# Nanobody mutations at the surface of a Sellimonas adenylyltransferase

The nanobody covers a helix and several neighbouring loops on a probable nicotinate-nucleotide adenylyltransferase from Sellimonas, a surface that mixes hydrophobic side chains with histidines and glutamates. All structures and binding outcomes here are computed, and none comes from an assay.

Target sequence: MKTGIMGGTFNPIHNGHLILAEHVMEEFGLDEIWFMPNGNPPHKRPEQTGIRTGDRLAMVKLAIEGIPRFFLQTYEAEKRTVSYSYGTMEHLREACPERTFYYIIGADSLFQVETWKHPERFLRSCTMIAAKREHRETDDALESQIRHLKERYKTVILFSRAPVFEVSSSKIREMVKRGEDIHHLVPPSVASYIYNHHLYREDIEVEQRNS

Starting nanobody: AVQLQASGGGFVQPGGSLRLSCAASGFTFLLYLEGWFRQAPGKEREFVSAINRLDGYTYYADSVKGRFTISRDNSKNTVYLQMNSLRAEDTATYYCARFYPAYEPFNSPRDKDTVWGQGTQVTVSS

In silico complex, binder last:
Amino acid sequence: MKTGIMGGTFNPIHNGHLILAEHVMEEFGLDEIWFMPNGNPPHKRPEQTGIRTGDRLAMVKLAIEGIPRFFLQTYEAEKRTVSYSYGTMEHLREACPERTFYYIIGADSLFQVETWKHPERFLRSCTMIAAKREHRETDDALESQIRHLKERYKTVILFSRAPVFEVSSSKIREMVKRGEDIHHLVPPSVASYIYNHHLYREDIEVEQRNS
Amino acid sequence: AVQLQASGGGFVQPGGSLRLSCAASGFTFLLYLEGWFRQAPGKEREFVSAINRLDGYTYYADSVKGRFTISRDNSKNTVYLQMNSLRAEDTATYYCARFYPAYEPFNSPRDKDTVWGQGTQVTVSS
């Protein structure tokens, strides 16, 4: 069974994540996609970050509801300790020996993967699918980086031809803070969740409205 | 590859109604929007309406809100645009599209990421 891993913070998950996952699944004939949110940093409280791991998990669950072969994987989110990608992928490979894992990595992360803890172990434990997430990466630069990693680590890296989708979680958070409509950028159920739970907003009603 | 077939255009008097259809065939991605754009002579193409095929959420340009209704029949893989209370300014070639929404979907979908149907003419005149 060919299983794609879409890792990330998902703060929030958006249509760009979902559409990329669908493109990769079709392009490489994957059987399923696991959306795997990371956990919160252990040195910060949920109240200090303005969003809880539970909210990020709830939004991913809402976003993938009704999409065939998309699943939530809570392994990293449920850990109380810092998760490193090499350790996660080694664990998943051992726990699921009948699965072949494909890690979907953004182009920015592909240029940073050598700074991760034990990049050689990570690259050995799964096949990477490199994808452009913003138009600023060129195919030439990405292909050169893939060639470098293949030569140094003797690994398999596939290049996705999925189109670039110009949606980011940080821009969505800014739009919500400004009161702008986001119903075209996230699944409507996720938009409703953000609104109903007052995520990503400054609370201006609390400071002075006591009359 | 997905192909889109638009139909239902025609001539109608002001205040009249038309129903446009857009049938999709071939493989298409579930998560794109489906909808309608229009282009009048000498004007840029403008957004009219869209529907999310997964959950049925709908979007309308301000100029058509309350007069036009978009809907989808999942069993026929077809999107409909019911156009009521038609006005002379609704005269245009209407194009159905499957597209990825930009931050401002009313401004322009990226052409290389959009699948367009052939146009169908709507003419509103007395």
């Amino acid at each position: 069974m060919k299983t794609g891993i879409m890792g990330g913070t998902f703060n929030p998950i958006h249509n760009g994540h979902l559409i990329l996952a669908e493109h990769v699944m079709e392009e490489f004939g994957l059987d399923e996609i696991w959306f795997m949110p990371n956990g919160n940093p252990p040195h910060k409280r949920p109240e200090q970050t303005g969003i809880r791991t539970g909210d990020r998990l709830a939004m991913v669950k809402l976003a993938i509801e009704g999409i065939p072969r998309f699943f939530l994987q809570t392994y990293e989110a449920e850990k109380r300790t810092v998760s490193y990608s090499y350790g996660t992928m080694e664990h998943l490979r051992e726990a699921c020996p009948e699965r072949t894992f494909y890690y979907i990595i953004g182009a920015d992360s592909l240029f940073q993967v050598e700074t991760w803890k034990h990049p050689e172990r990570f690259l050995r434990s799964c096949t990477m699918i490199a994808a452009k997430r913003e138009h600023r990466e060129t195919d030439d630069a990405l292909e050169s980086q893939i060639r470098h990693l293949k030569e140094r680590y003797k690994t398999v890296i596939l290049f996705s031809r999925a189109p670039v989708f110009e949606v980011s979680s940080s821009k969505i958070r800014e739009m919500v803070k400004r009161g702008e409509d986001i119903h075209h950028l996230v699944p409507p159920s996720v938009a409703s969740y953000i609104y109903n739970h007052h995520l990503y907003r400054e609370d201006i009603e609390v400071e002075q409205r006591n009359s | 590859a997905v192909q889109l077939q638009a139909s239902g255009g025609g001539f109608v008097q002001p205040g009249g109604s038309l129903r446009l259809s857009c049938a999709a065939s071939g493989f298409t991605f579930l998560l794109y929007l489906e909808g309608w754009f229009r282009q009048a002579p000498g004007k840029e193409r403008e957004f009219v309406s869209a529907i999310n095929r997964l959950d049925g959420y709908t979007y309308y340009a301000d100029s058509v809100k309350g007069r036009f209704t978009i809907s989808r029949d999942n069993s026929k893989n077809t999107v409909y645009l019911q156009m009521n209370s038609l006005r002379a300014e609704d005269t245009a070639t209407y194009y159905c599209a499957r597209f990825y929404p930009a931050y401002e979907p009313f401004n322009s979908p990226r052409d290389k990421d959009t699948v367009w149907g052939q146009g169908t003419q709507v003419t509103v005149s007395s």

Numbering is sequential along each chain and follows no antibody scheme. Mutations are always in the nanobody, and each variant is made from the running best and compared with it.

## CDR1 and the target helix

Phe29→Tyr alters a ring that rests against target Glu22, His23 and Glu26. The variant comes out far ahead in the prediction and becomes the running best. Tyr29 touches the same residues, while contacts shift elsewhere, including a new hydrogen bond from the nanobody's Pro101 backbone to target Asn15. A hydroxyl plausibly suits this polar patch, although the local contacts do not explain so large a gain.

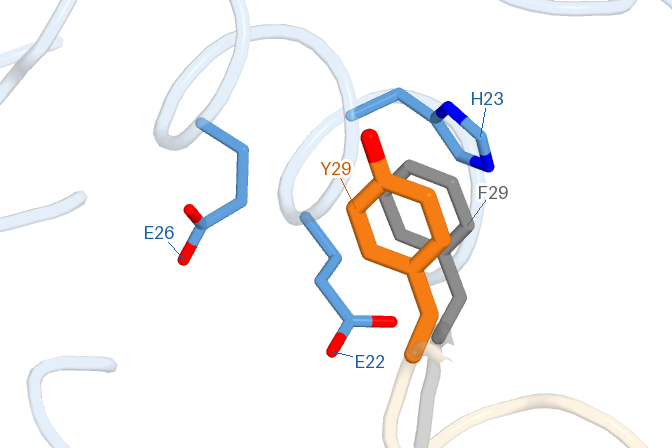
Phe29→Tyr beside target Glu22, His23 and Glu26, with the old side chain gray, the new one orange and target residues blue. Here and below, any dashes link polar atoms that lie close in one sampled model; the discussion ignores those that don't recur across predictions.

## The CDRs across the helix and loops

Tyr57→Val, Pro101→Thr and Arg110→Leu come together. Tyr57 lies against target His183 and Pro188, Pro101 contacts target Asn15, and Arg110 forms a salt bridge with target Glu134 and a hydrogen bond to the Val164 backbone. This combination falls far behind in the prediction. No reliable pose emerges, so the loss of aromatic surface and charge pairing is only a possible cause.

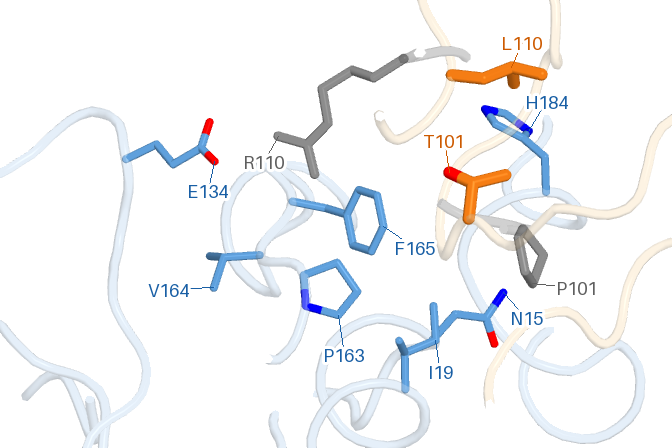
Arg110→Leu and Pro101→Thr, laid onto the earlier design's pose, with target residues including Asn15, Glu134 and Val164.

Another variant combines Tyr59→Arg, Tyr100→Asn and Asp113→Phe. Tyr59 hydrogen-bonds to the target's His183 backbone, Tyr100 bonds to target His23 amid Ile19, Pro163 and Phe165, and Asp113 grazes the latter two. The prediction puts it far behind, with no dependable placement on the target. Removing two engaged tyrosines may be responsible.

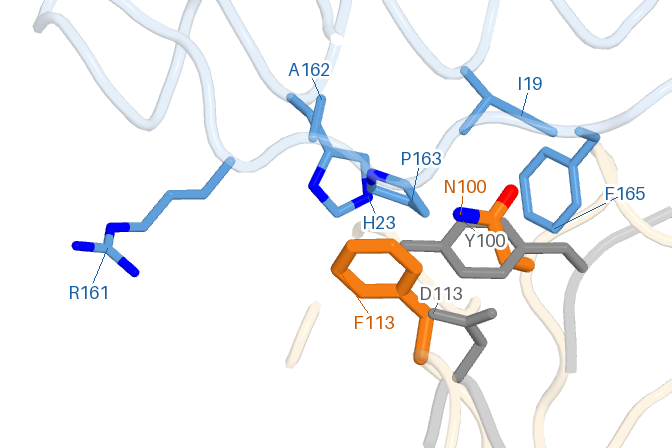
Tyr100→Asn and Asp113→Phe, laid onto the earlier design's pose, near target Ile19, His23, Pro163 and Phe165.

Leu31→Val, Asp55→Trp and Ala102→Gly span all three CDRs. Leu31 sits against target Leu18, Ile19 and Glu22, Asp55 just reaches target Pro188, and Ala102 touches target Phe165. The variant comes out ahead in the prediction, and all three mutations are carried forward. Trp55 spreads over target Leu18, Pro187 and Pro188, Val31 retains target Leu18 and Ile19, and Gly102 makes only glancing contact. The indole's cover of a hydrophobic patch is a likely benefit, though this variant alone cannot assign credit.

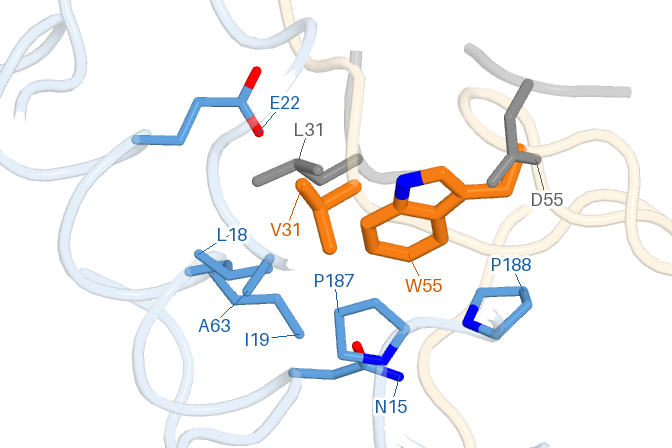
Leu31→Val and Asp55→Trp with target residues including Leu18, Ile19, Pro187 and Pro188.

Tyr57→Phe removes a hydroxyl beside target His183 and Pro188, while Arg110→Lys replaces the group bonded to the target's Val164 backbone. In the prediction the pair lands far behind. Neither new residue holds a stable contact, suggesting that the hydroxyl, the guanidinium group or both supply something that a ring or a positive charge alone does not.

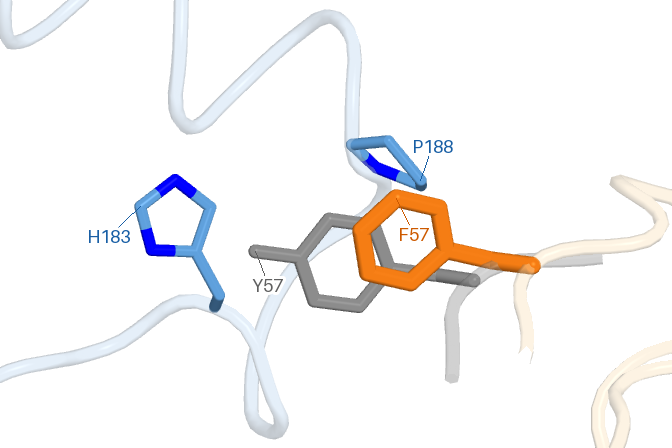
Tyr57→Phe beside target His183 and Pro188.

## Positions 29 and 55

Tyr29→Phe restores the starting residue where tyrosine now hydrogen-bonds to target His23 and also touches Glu22 and Glu26. The reversion comes out behind in the prediction. Phe29 stays against target Glu22 and His23 but loses the hydrogen bond and the Glu26 contact, which supports a role for the hydroxyl.

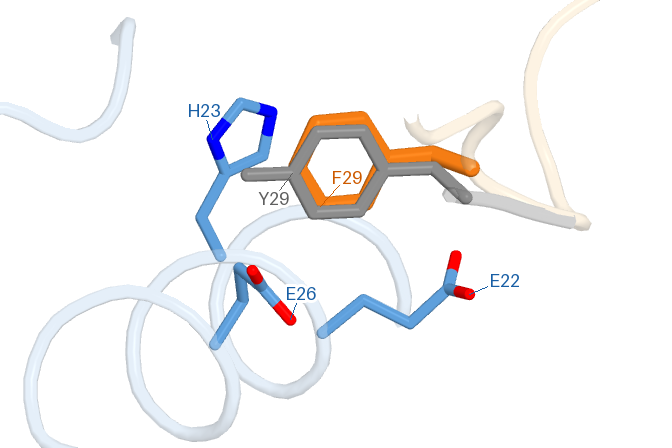
Tyr29→Phe beside target Glu22, His23 and Glu26.

Trp55→Asp reverts the residue covering target Leu18, Pro187 and Pro188. This variant drops far behind in the prediction, and Asp55 reaches only Pro188. The single mutation isolates the value of Trp55, probably because a small carboxylate cannot shield this nonpolar surface as an indole does.

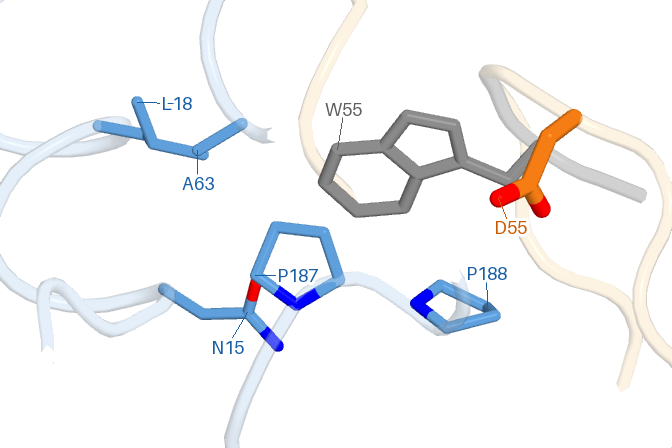
Trp55→Asp with target residues including Leu18, Pro187 and Pro188.

## CDR3 and the interface rim

Pro101→Tyr and Arg110→Tyr replace, respectively, a contact with target His184 and a hydrogen bond to the target's Val164 backbone. The prediction leaves the variant far behind and yields no trustworthy pose. The bulky rings may disturb the shape of CDR3, but their effects cannot be separated.

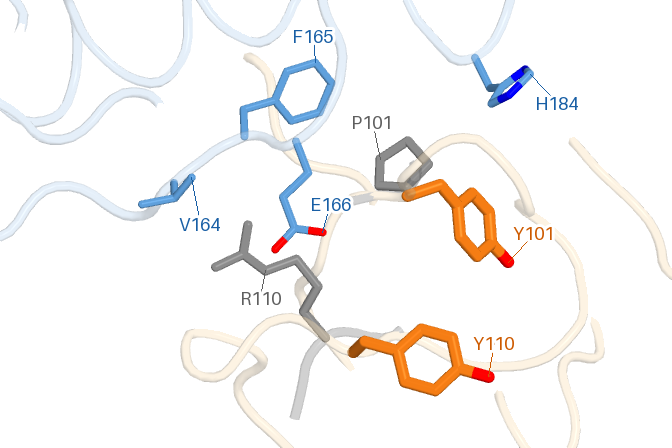
Pro101→Tyr and Arg110→Tyr with target Val164, Phe165, Glu166 and His184.

Tyr103→Asp changes a residue that lies among target Glu166, Val167, Lys171, Met175 and Leu185 and hydrogen-bonds to the Ser168 backbone. It comes out far behind in the prediction. Asp103 gains a salt bridge to target Lys171 but sits near the negative charge of Glu166. Repulsion and lost packing probably outweigh the new pairing.

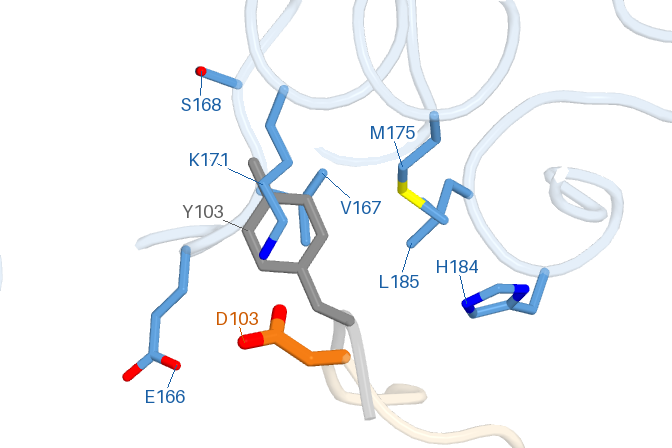
Tyr103→Asp with target residues including Glu166, Val167, Lys171 and Met175.

Phe27→Asn in CDR1 and Glu104→Ser in CDR3 alter residues with no persistent target contact. Together they come out ahead in the prediction, and both enter the running best. Asn27 remains off the target and Ser104 only brushes target His184, so direct contacts do not explain the gain.

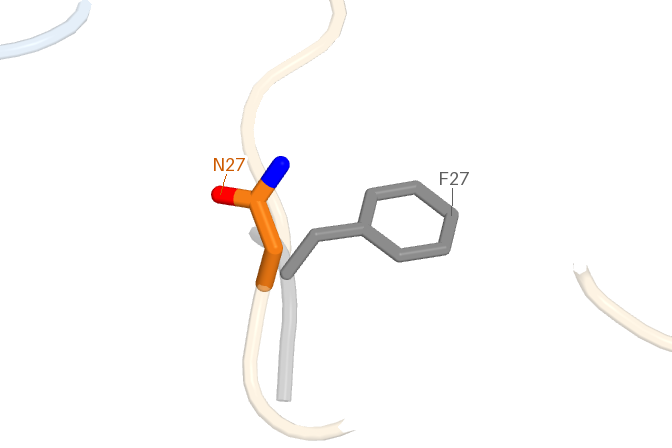
Phe27→Asn, with no target residue close enough to be drawn.

## The helix face and its flanking contacts

Val31→Ala shortens a side chain nestled against target Leu18, Ile19 and Glu22. The variant falls far behind in the prediction. Ala31 keeps the backbone hydrogen bond to target Glu22 but packs only against Ile19, and the nanobody's Tyr100 loses its bond to target His23. A methyl group appears too small to fill this site.

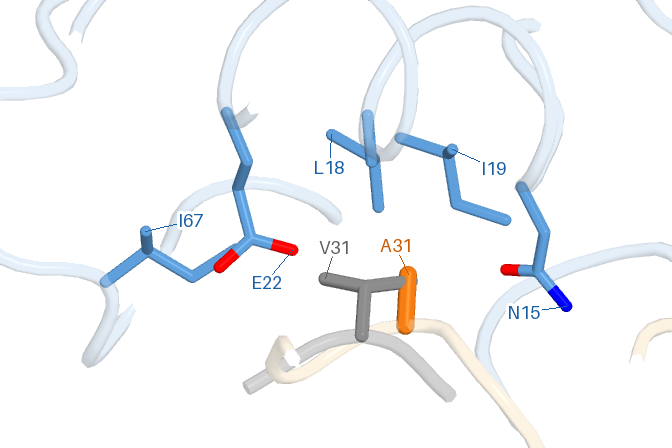
Val31→Ala with target residues including Leu18, Ile19 and Glu22.

Tyr29→Arg, Val31→Asn and Tyr59→His are combined next. Tyr29 now hydrogen-bonds to target His23 and Glu26, Val31 covers target Leu18 and Ile19, and Tyr59 engages target His183 and His184. The prediction places this variant far behind, without a credible pose. A polar amide at the hydrophobic site of Val31 is one possible cause among the three changes.

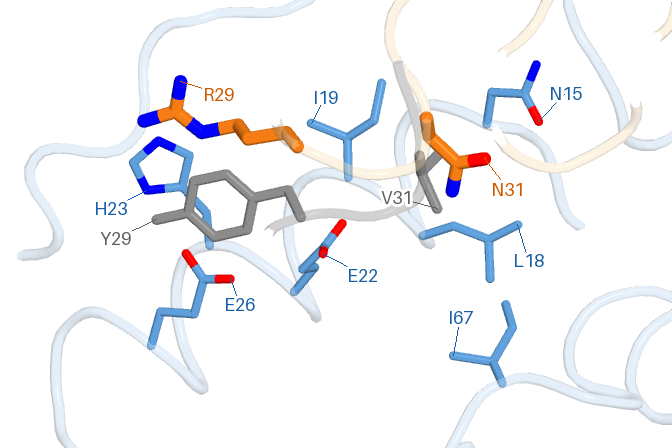
Val31→Asn and Tyr29→Arg near target Leu18, Ile19, Glu22, His23 and Glu26.

Tyr29→Trp and Tyr100→His replace two hydrogen-bond partners of target His23. Tyr29 also bonds to target Glu26, and Tyr100 touches target Ile19 and Pro163. The pair comes out far behind in the prediction. Trp29 keeps the same neighbours and His100 meets target Ile19 and Phe165, but neither retains the hydrogen bonds. New bonds from the nanobody's Asn27 and Tyr32 apparently fail to compensate.

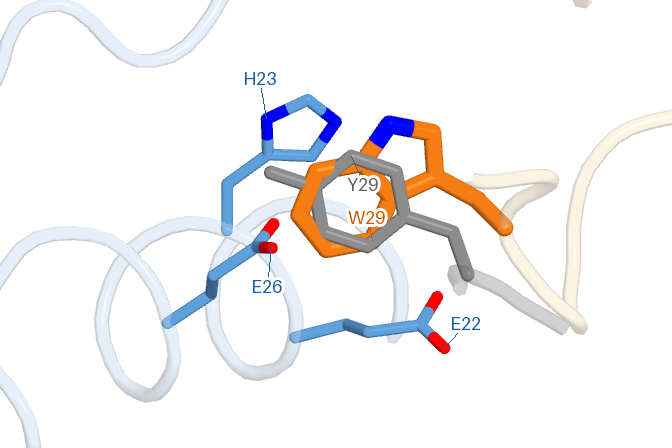
Tyr29→Trp beside target Glu22, His23 and Glu26.

Val31→Met lengthens the side chain on target Leu18, Ile19 and Glu22, while Tyr59→Thr shortens the one reaching target His183 and His184. This variant ends up far behind in the prediction. Met31 adds a contact with target Ile67, but Thr59 disengages, and the nanobody's Tyr29 and Tyr100 lose their bonds to target His23. Either the missing tyrosine or displacement by methionine could account for the result.

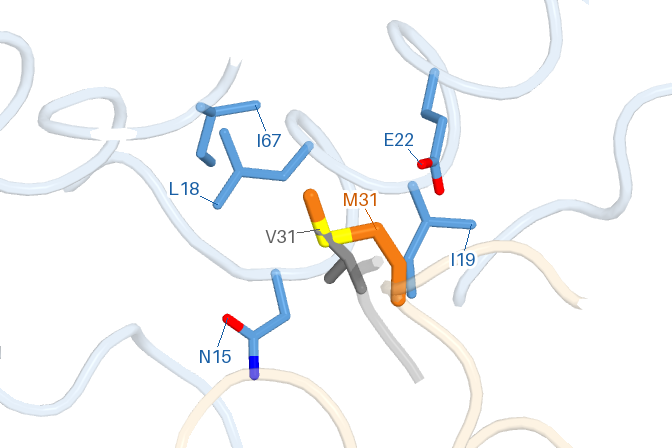
Val31→Met near target Leu18, Ile19, Glu22 and Ile67.

## Position 30 and the far end of CDR3

Leu30→His, Phe106→Leu and Lys112→His are made together. The Leu30 backbone bonds to target Glu22, Phe106 skims target His184, and Lys112 forms a salt bridge with target Glu134. In the prediction the variant trails far behind. His30 adds a hydrogen bond to target Glu22 and touches Pro68, Leu106 has no lasting contact, and His112 rests on target Pro163. Losing the salt bridge may cost more than the new contacts return.

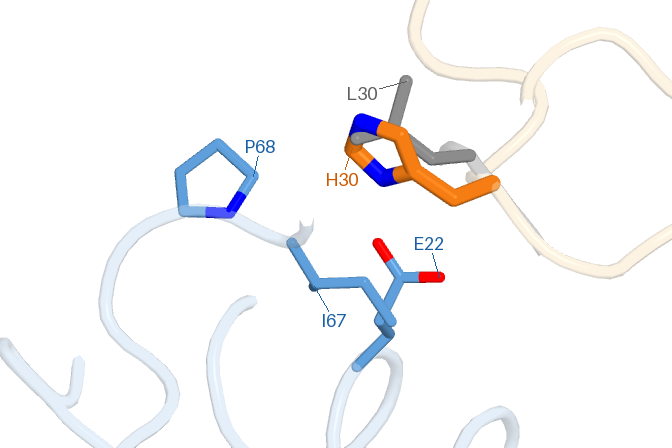
Leu30→His beside target Glu22, Ile67 and Pro68.

Leu30→Ile and Asp113→Pro change residues that contact target Glu22 through the backbone and target Pro163 by packing, respectively. The variant comes out far behind in the prediction, and its placement is too uncertain to read contacts from. Both new residues restrict the backbone, which might distort either loop.

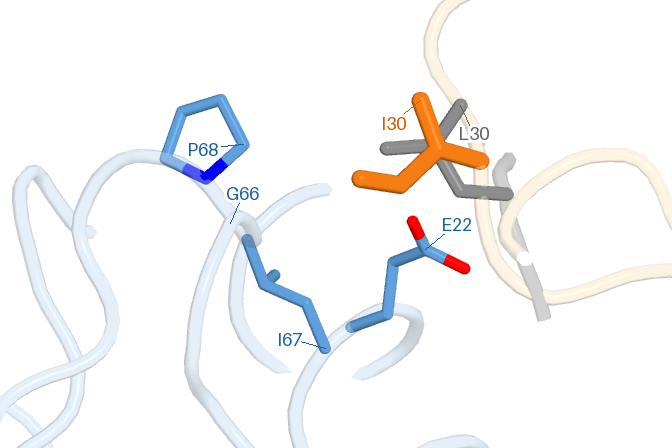
Leu30→Ile beside target Glu22, Gly66, Ile67 and Pro68.

## The whole interface

The overall best carries Phe27→Asn, Phe29→Tyr, Leu31→Val, Asp55→Trp, Ala102→Gly and Glu104→Ser. It comes out far ahead of the starting nanobody in the prediction, and its interface is modelled with moderate confidence.

Final nanobody: AVQLQASGGGFVQPGGSLRLSCAASGNTYLVYLEGWFRQAPGKEREFVSAINRLWGYTYYADSVKGRFTISRDNSKNTVYLQMNSLRAEDTATYYCARFYPGYSPFNSPRDKDTVWGQGTQVTVSS

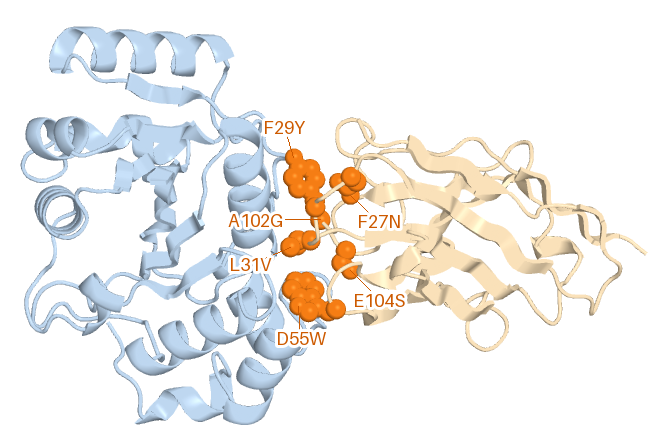
The final complex, with the target pale blue, the nanobody pale orange and side chains that differ from the start as orange spheres.

The predictions most clearly favor four nanobody side chains, each tested by a single mutation. Tyr29 offers a ring and a hydroxyl to target His23 and Glu26. Val31 supplies a compact hydrophobic group, larger than alanine, to target Leu18 and Ile19. Trp55 lays a broad ring over target Leu18, Pro187 and Pro188, and Tyr103 places another against target Glu166 and Val167.

With less certainty, because they change only in combination, the predictions favor keeping the nanobody's Tyr57, Tyr59, Tyr100 and Pro101, along with Arg110 and Lys112 near target Glu134. They disfavor replacing the rings at 55 or 103 with aspartate, shrinking position 31 below valine, and giving up tyrosine hydrogen bonds to the target helix, even when new contacts appear elsewhere.